Student: The target is 3-dehydroquinate dehydratase from Pannonibacter.

Target sequence: MDFPLAYILAEEAGSVDPVLLEASVRLKAAGVRLAGTVALPSAAEAGHPCETDLLVLPDGPQICISQQLGRHSRGCRLDPAALEEAVMQVQLSCTEGPAGAFLLNKFGRQEGEGRGFRDLIAEHLAAGRPVVTGINGLNLPAFDAFAEGLATRLPCEVEAVVEWVLAVAGETQLSPAVPEPA

Starting binder: SILMKILRESAKVDPALHMIIMRYALGEYDDEDIDKDIEELDKLDEKYKDNPKAQKLIKLVFDGFLY

Modelled complex:
Amino acid sequence: MDFPLAYILAEEAGSVDPVLLEASVRLKAAGVRLAGTVALPSAAEAGHPCETDLLVLPDGPQICISQQLGRHSRGCRLDPAALEEAVMQVQLSCTEGPAGAFLLNKFGRQEGEGRGFRDLIAEHLAAGRPVVTGINGLNLPAFDAFAEGLATRLPCEVEAVVEWVLAVAGETQLSPAVPEPA
Amino acid sequence: SILMKILRESAKVDPALHMIIMRYALGEYDDEDIDKDIEELDKLDEKYKDNPKAQKLIKLVFDGFLY
């Protein structure tokens, strides 16, 4: 594996979310220090727009990053201040030590436009850490430009994500040989 | 490409949906256009409320462009 970035494609809105959530549970149990966010399950209700609640990995906080679009809208609209709060909380979670993997629920419009988690993802990639993100097909061109065509597409399956992350994390745990003093 | 598949599917659903996707794919929008797009997407959502394929695509557009 040459480039430590992978994605799973959301063929429906939110279809990657349960996969990334379960992968986060499995990786944490395997001893991987996680950074990033995963989307939590939401109860869809009649007449309500979608809700997006992020869990800041590994153990919180939980942050709602969506807001109600007008009184007749059923869609989501991002709350930019809440997304900024999520980015700050992810940064804070890494102050006690480096992450072993970064999971992101979505590389979306904000990241494509140079905001949100884009800089944090780049930092983790530069350190050789595995990064896995969900991708909406509408954002794939911006993501491909960011990744310079080097990202790996994974099946939208928990085992595929977990195995890929563990394989890449094992590679980055190898230290360069350091000559012993004579 | 995946975007081209989405564009072809949107054209089968409704020309207005297709044009919204094209505008964002070409980067021809600003913040004032977002409010207009929300209004149009809400009309499409109501118009196609009983069409599961259209609903799936409309939700994908909300998720991809407004989030």
């Amino acid at each position: 594996m040459d480039f430590p970035l992978a994605y799973i494609l959301a063929e429906e809105a939110g279809s990657v979310d349960p996969v990334l959530l379960e992968a986060s549970v499995r990786l944490k149990a395997a001893g991987v220090r996680l950074a990033g966010t995963v989307a939590l399950p939401s109860a869809a209700e009649a007449g309500h727009p979608c809700e997006t609640d992020l869990l800041v990995l590994p153990d919180g906080p939980q942050i709602c990053i969506s807001q109600q679009l007008g009184r007749h809208s059923r869609g989501c609209r991002l709350d930019p201040a809440a997304l900024e709060e999520a980015v700050m909380q992810v940064q804070l979670s890494c102050t006690e030590g480096p992450a072993g993997a970064f999971l992101l629920n979505k590389f979306g419009r904000q990241e494509g436009e140079g905001r949100g988690f884009r800089d944090l993802i780049a930092e983790h990639l530069a350190a050789g850490r595995p990064v896995v993100t969900g991708i909406n097909g509408l954002n794939l061109p911006a993501f491909d430009a960011f990744a310079e065509g080097l990202a790996t597409r994974l099946p939208c399956e928990v085992e595929a994500v977990v195995e890929w992350v563990l394989a890449v994390a094992g590679e980055t745990q190898l230290s360069p040989a350091v000559p012993e003093p004579a | 490409s995946i975007l081209m598949k989405i564009l072809r599917e949107s054209a089968k659903v409704d020309p207005a949906l297709h044009m919204i996707i094209m505008r964002y794919a070409l980067g021809e929008y600003d913040d004032e256009d977002i409010d207009k797009d929300i209004e149009e997407l809400d009309k499409l959502d109501e118009k196609y409320k009983d069409n599961p394929k259209a609903q799936k695509l409309i939700k994908l557009v909300f998720d991809g462009f407004l989030y």

Tutor: All structures and outcomes here are computational predictions, not measurements.

Student: What does Ile2Leu + Gly64Asp do to the binder?

Tutor: Computed binding goes down sharply. Leu2 keeps target Leu9 but trades Leu140 for Glu11 and Gly137. Asp64 presses against target Asn136 and Leu138, losing glycine's backbone hydrogen bond to Asn139. A charge beside leucine may be costly, but either edit could be responsible. The start remains the parent sequence.

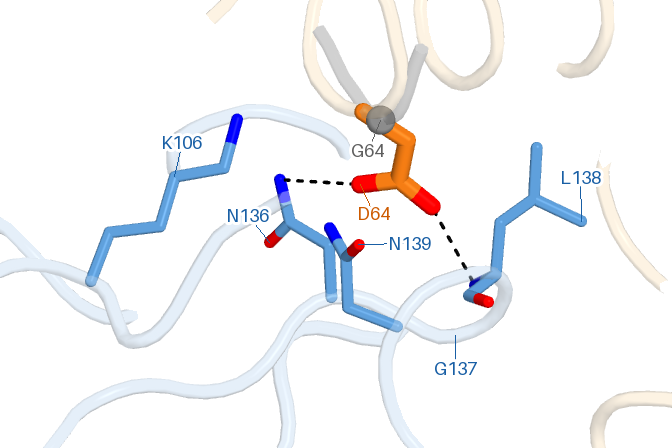
Gly64Asp, with the old residue gray, the new one orange, and target residues including Asn136, Leu138 and Asn139 blue. Here and below, any dashes link polar atoms that lie close in one sampled model; the description keeps to bonds found in a majority of the models.

Student: What about Tyr67Asn?

Tutor: Computed binding is about level, so it isn't kept. At the binder's tail, the smaller asparagine still touches target Ile65 and Lys106, loses Thr52 and Leu78, and hydrogen-bonds to Asn105. The polar contact may offset the lost packing.

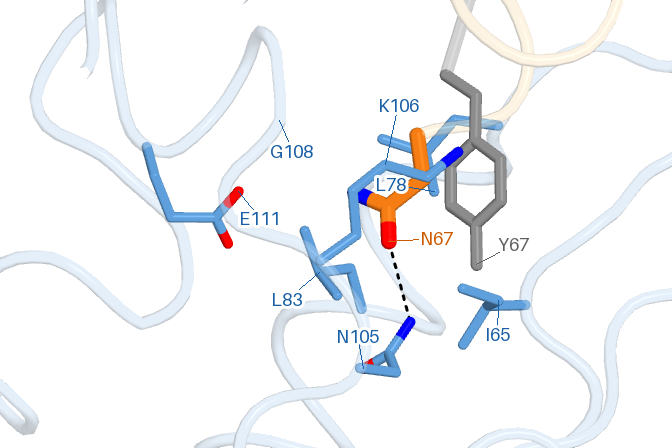
Tyr67Asn beside target Ile65, Leu78, Asn105 and Lys106.

Student: And Val61Gln + Tyr67Asn?

Tutor: That is a predicted gain, and this mutant becomes the parent sequence. Gln61, in the fourth helix, rests against target Leu138 as valine did, while Asn67 makes a backbone hydrogen bond to target Lys106. Elsewhere, binder Leu3 reaches target Leu138, and binder Asp31 forms a salt bridge with target Arg77. Since Tyr67Asn alone is neutral, Gln61 probably matters, by itself or with Asn67, though its own contact doesn't explain why.

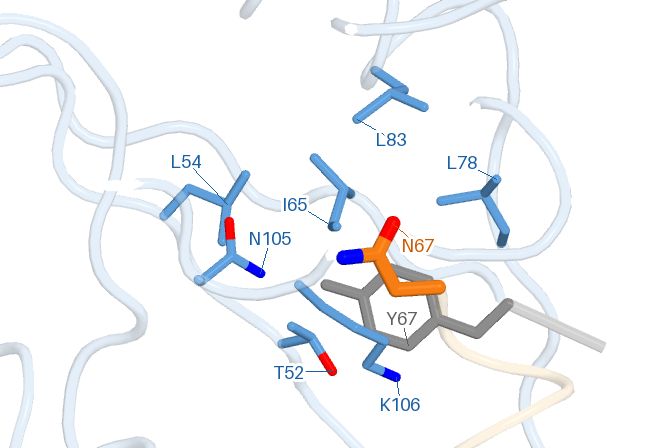
Tyr67Asn among target Thr52, Ile65, Asn105 and Lys106.

Student: How does Asp42Gln fare?

Tutor: There is little predicted change, and the parent sequence stays. Asp42, in the third helix, hydrogen-bonds to target Ser73 and the backbone of Arg74. Glutamine lies against target His72 instead. New contacts from binder Lys59 and Phe62 to target Arg74 may compensate.

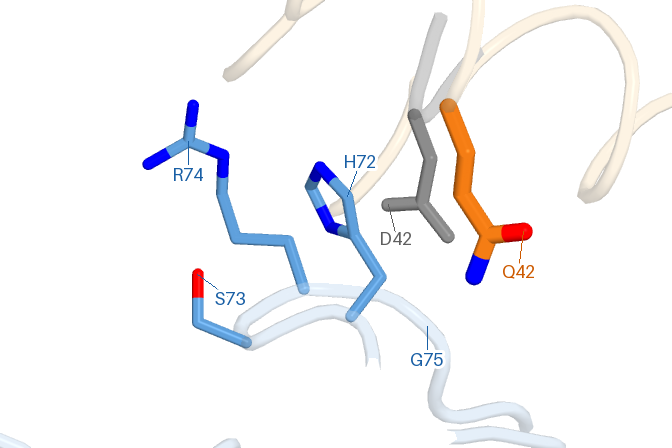
Asp42Gln near target His72, Ser73 and Arg74.

Student: What happens with Asp42Lys + Phe65Val?

Tutor: The pair is computed to be strongly unfavorable and is dropped. Lys42 loses aspartate's hydrogen bonds and only grazes target Leu69 and Ser73. Val65 gives up the main-chain pairing with target Leu78 for a backbone hydrogen bond to Arg109, and the binder's first helix loses some hydrophobic contacts. Lysine may suit the neighborhood of target Arg74 poorly, but neither edit is isolated.

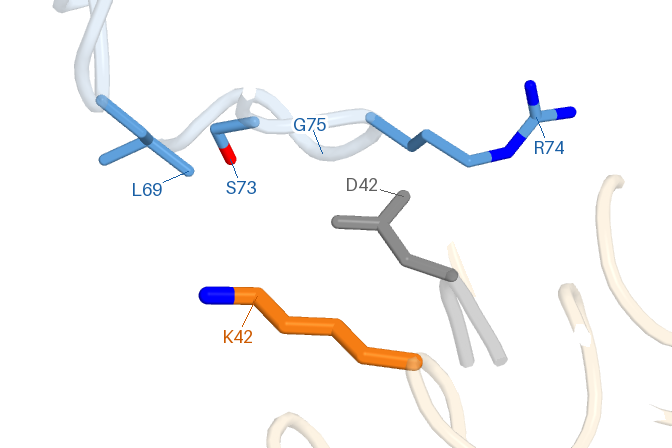
Asp42Lys with target Leu69, Ser73 and Arg74.

Student: And Tyr29Glu + Leu60Ile?

Tutor: Computed binding holds roughly steady, so neither is kept. In a binder loop, Glu29 replaces tyrosine's packing against target Arg109 with a salt bridge. Ile60 retains the backbone hydrogen bond to target Asn136 but leans toward Leu138. These look like comparable exchanges.

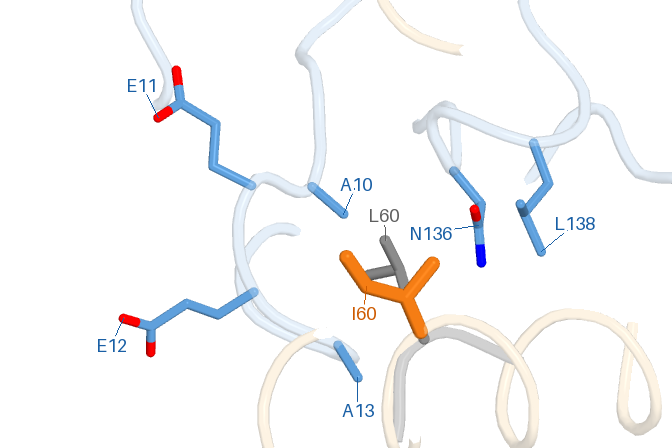
Leu60Ile near target Glu12, Asn136 and Leu138.

Student: What of Leu66Ser + Asn67Tyr?

Tutor: It gives a predicted loss and is set aside. Binder position 66 keeps target Cys76 but loses target Ser66, and Tyr67 lacks asparagine's backbone hydrogen bond to target Lys106. Tyrosine and asparagine are about equivalent in the starting binder, so losing leucine's hydrophobic bulk is the likelier cause, though unproven.

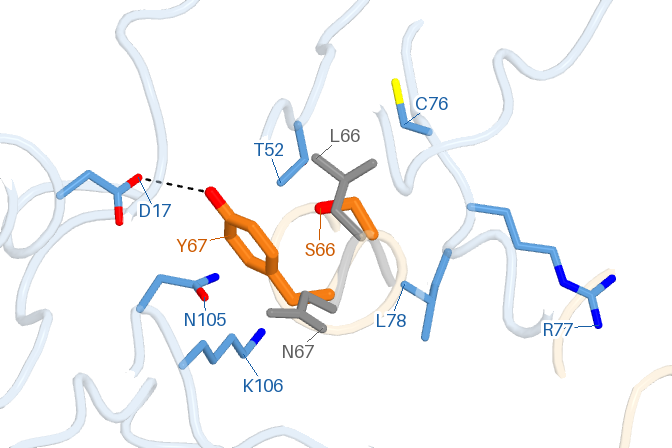
Leu66Ser + Asn67Tyr among target Cys76, Arg77, Leu78 and Lys106.

Student: What about Leu66Ile?

Tutor: Computed binding goes up, and Ile66 joins the parent sequence. It keeps leucine's contacts with target Ser66 and Cys76 and adds target Ile65 and Arg77. Binder Tyr24 also gains contact with target Asn139, although binder Asp63 loses its backbone hydrogen bond to target Lys106. Isoleucine is the same size as leucine but branches nearer the backbone, which suggests a better fit of shape.

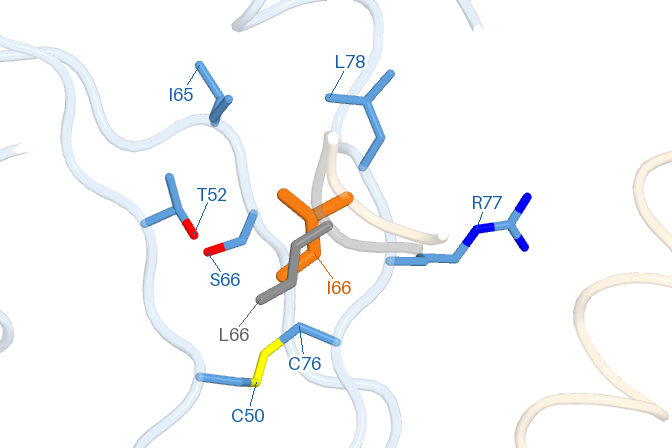
Leu66Ile beside target Ile65, Ser66, Cys76 and Arg77.

Student: How does Phe62Arg compare?

Tutor: It is computed to be about neutral and isn't adopted. Phe62, in the fourth helix, lies against target Arg74 and Gly75, whereas arginine puts a positive charge close to Arg74. One might expect repulsion to cost something, so the contacts don't readily explain this tolerance.

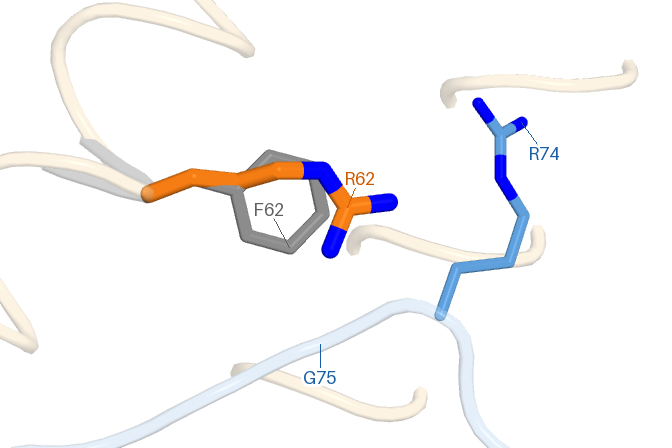
Phe62Arg next to target Arg74 and Gly75.

Student: And Ile21Arg + Leu60Asn?

Tutor: Computed binding goes down, leaving the parent sequence unchanged. Arg21, in the second helix, meets target Leu138 more fully than isoleucine did. Asn60 keeps the backbone hydrogen bond to target Asn136 and replaces packing there with further hydrogen bonding. Meanwhile, binder Ile2 and Leu3 lose target Leu9 and Leu138, respectively. The polar gain may not repay the lost packing, but the edits can't be separated.

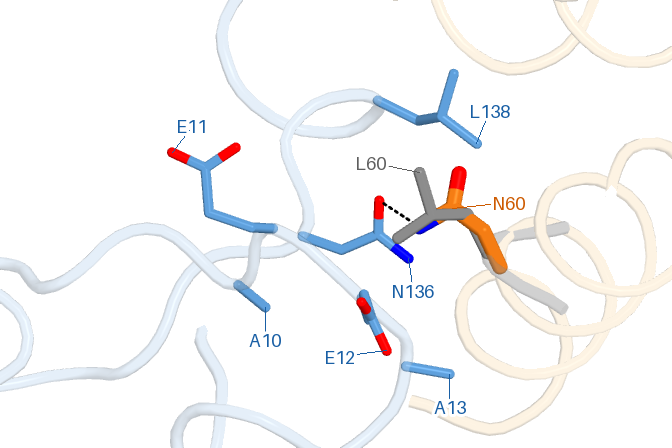
Leu60Asn near target Glu12, Asn136 and Leu138.

Student: What does Asp45Glu + Asn67Leu do?

Tutor: The predicted loss is large, and both are discarded. Glu45, in the third helix, keeps the salt bridge to target Arg74 but no longer nestles against it. Leu67 still touches target Ile65, adding Lys106 and a main-chain hydrogen bond with Arg109. However, binder Tyr24 loses its backbone bond to target Arg109 and its packing with Asn139, and binder Ile66 loses target Ile65. The tail's new contacts may come at the expense of others.

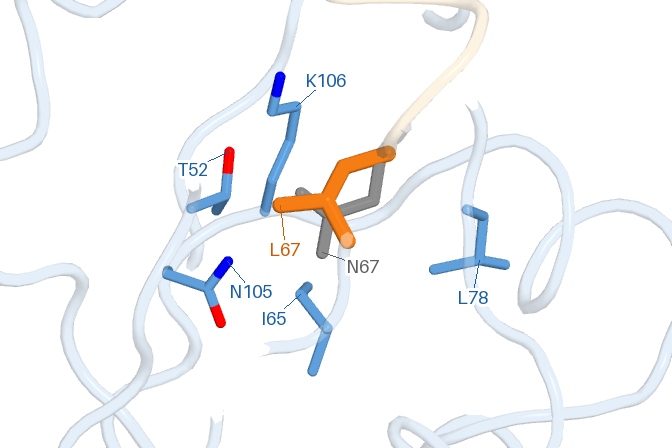
Asn67Leu among target Ile65, Leu78 and Lys106.

Student: What about Ala25Leu?

Tutor: That edit is computed to be unfavorable, so alanine stays. From the second helix, leucine reaches target Leu138, which alanine only brushes. But binder Leu3 loses that same residue, and binder Tyr24 loses contacts with target Arg109 and Asn139. The extra bulk may displace useful neighbors, despite new contacts with target Lys106 elsewhere.

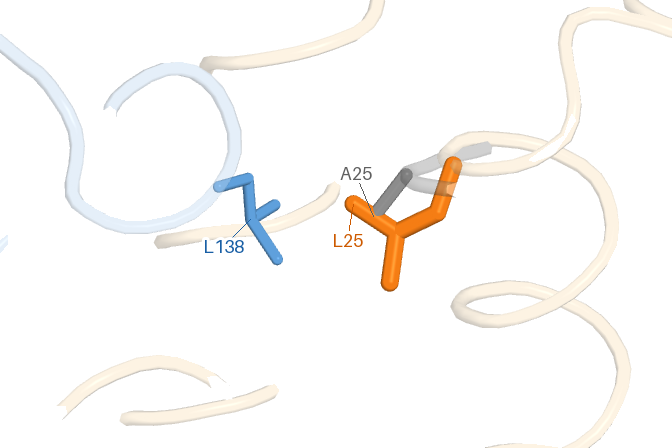
Ala25Leu beside target Leu138.

Student: And Tyr29Ser + Lys59Gln?

Tutor: Predicted binding hardly moves, and neither is carried forward. Ser29 gives up most of tyrosine's contact with target Arg109, while binder position 59 only skims target Ala13 with either residue. Both positions appear peripheral.

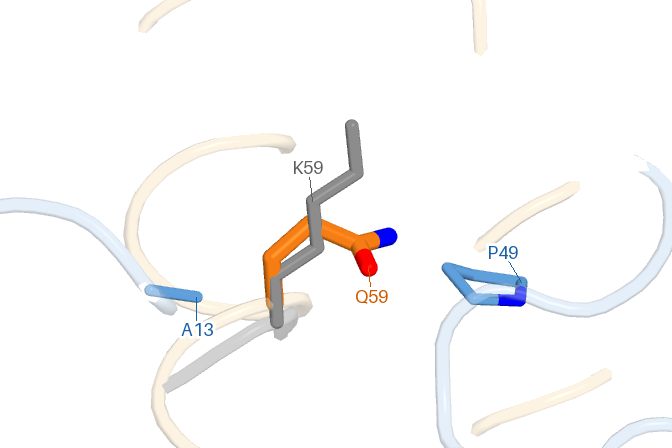
Lys59Gln near target Ala13 and Pro49.

Student: How about Asp45Glu + Gly64Ala?

Tutor: Computed binding is essentially unchanged, as is the parent sequence. Glu45 loses target Arg74 and finds no lasting partner. Ala64 touches target Leu138, where glycine only grazed Asn136. This hints that Leu67 drives the loss in Asp45Glu + Asn67Leu, although Ala64 could be masking a cost here.

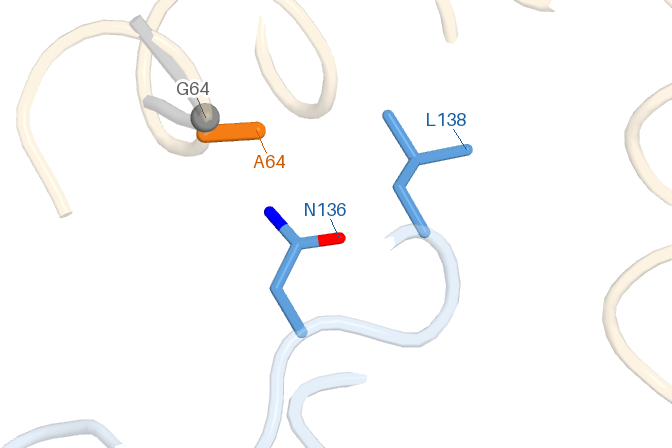
Gly64Ala beside target Asn136 and Leu138.

Student: What does Ile2Val do?

Tutor: It brings no appreciable predicted gain or loss, and isoleucine stays. In the first helix, valine meets the same target residues, Leu9 and Leu140, so a slightly smaller branched hydrophobe seems sufficient.

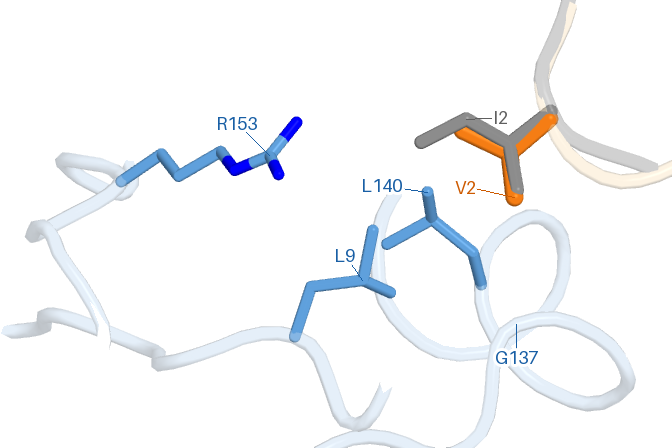
Ile2Val among target Leu9, Gly137, Leu140 and Arg153.

Student: Which design is best overall?

Tutor: The one carrying Val61Gln + Leu66Ile + Tyr67Asn. Its computed binding is far above the start's, and its interface is predicted with confidence.

Final binder: SILMKILRESAKVDPALHMIIMRYALGEYDDEDIDKDIEELDKLDEKYKDNPKAQKLIKLQFDGFIN

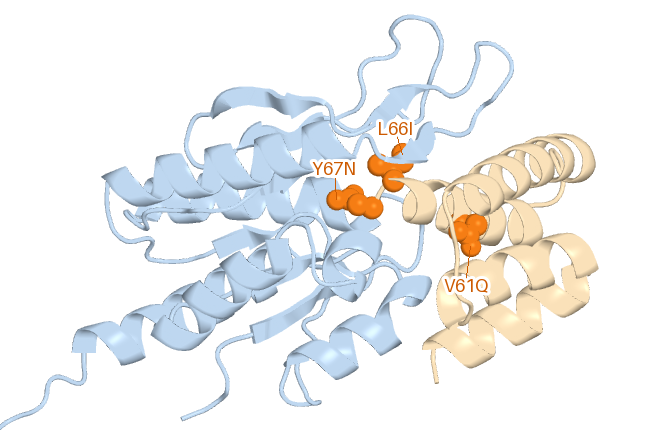
The final complex, with the target pale blue, the binder pale orange, and the side chains from Val61Gln + Leu66Ile + Tyr67Asn as orange spheres.

Student: So what does this target want from a binder?

Tutor: The predictions favor a closely fitted fourth helix. That means isoleucine at 66 against target Ile65, Ser66, Cys76 and Arg77, and glutamine at 61 beside target Leu138, together with asparagine at 67. In the model, binder Leu60 and Asp63 hold target Asn136, Asp63 pairs with target Lys106, and the backbone of binder Phe65 bonds to target Leu78.

Around that helix, hydrophobic binder residues 2, 3 and 6 cover target Leu9, Leu138 and Leu140, and binder Tyr24 engages target Arg109 and Asn139. Binder aspartates 35, 42 and 45 face the target's basic stretch from Ser73 to Arg77, though 42 accepts glutamine and the salt bridge at 45 seems dispensable. Binder positions 29, 59 and 62 tolerate the substitutions tried.

The predictions favor keeping position 25 small. Less certainly, because these come from paired edits, they disfavor Leu2 with Asp64, Lys42 with Val65, Arg21 with Asn60, serine at 66 and leucine at 67. A new contact is worth judging alongside what the rest of the interface gives up.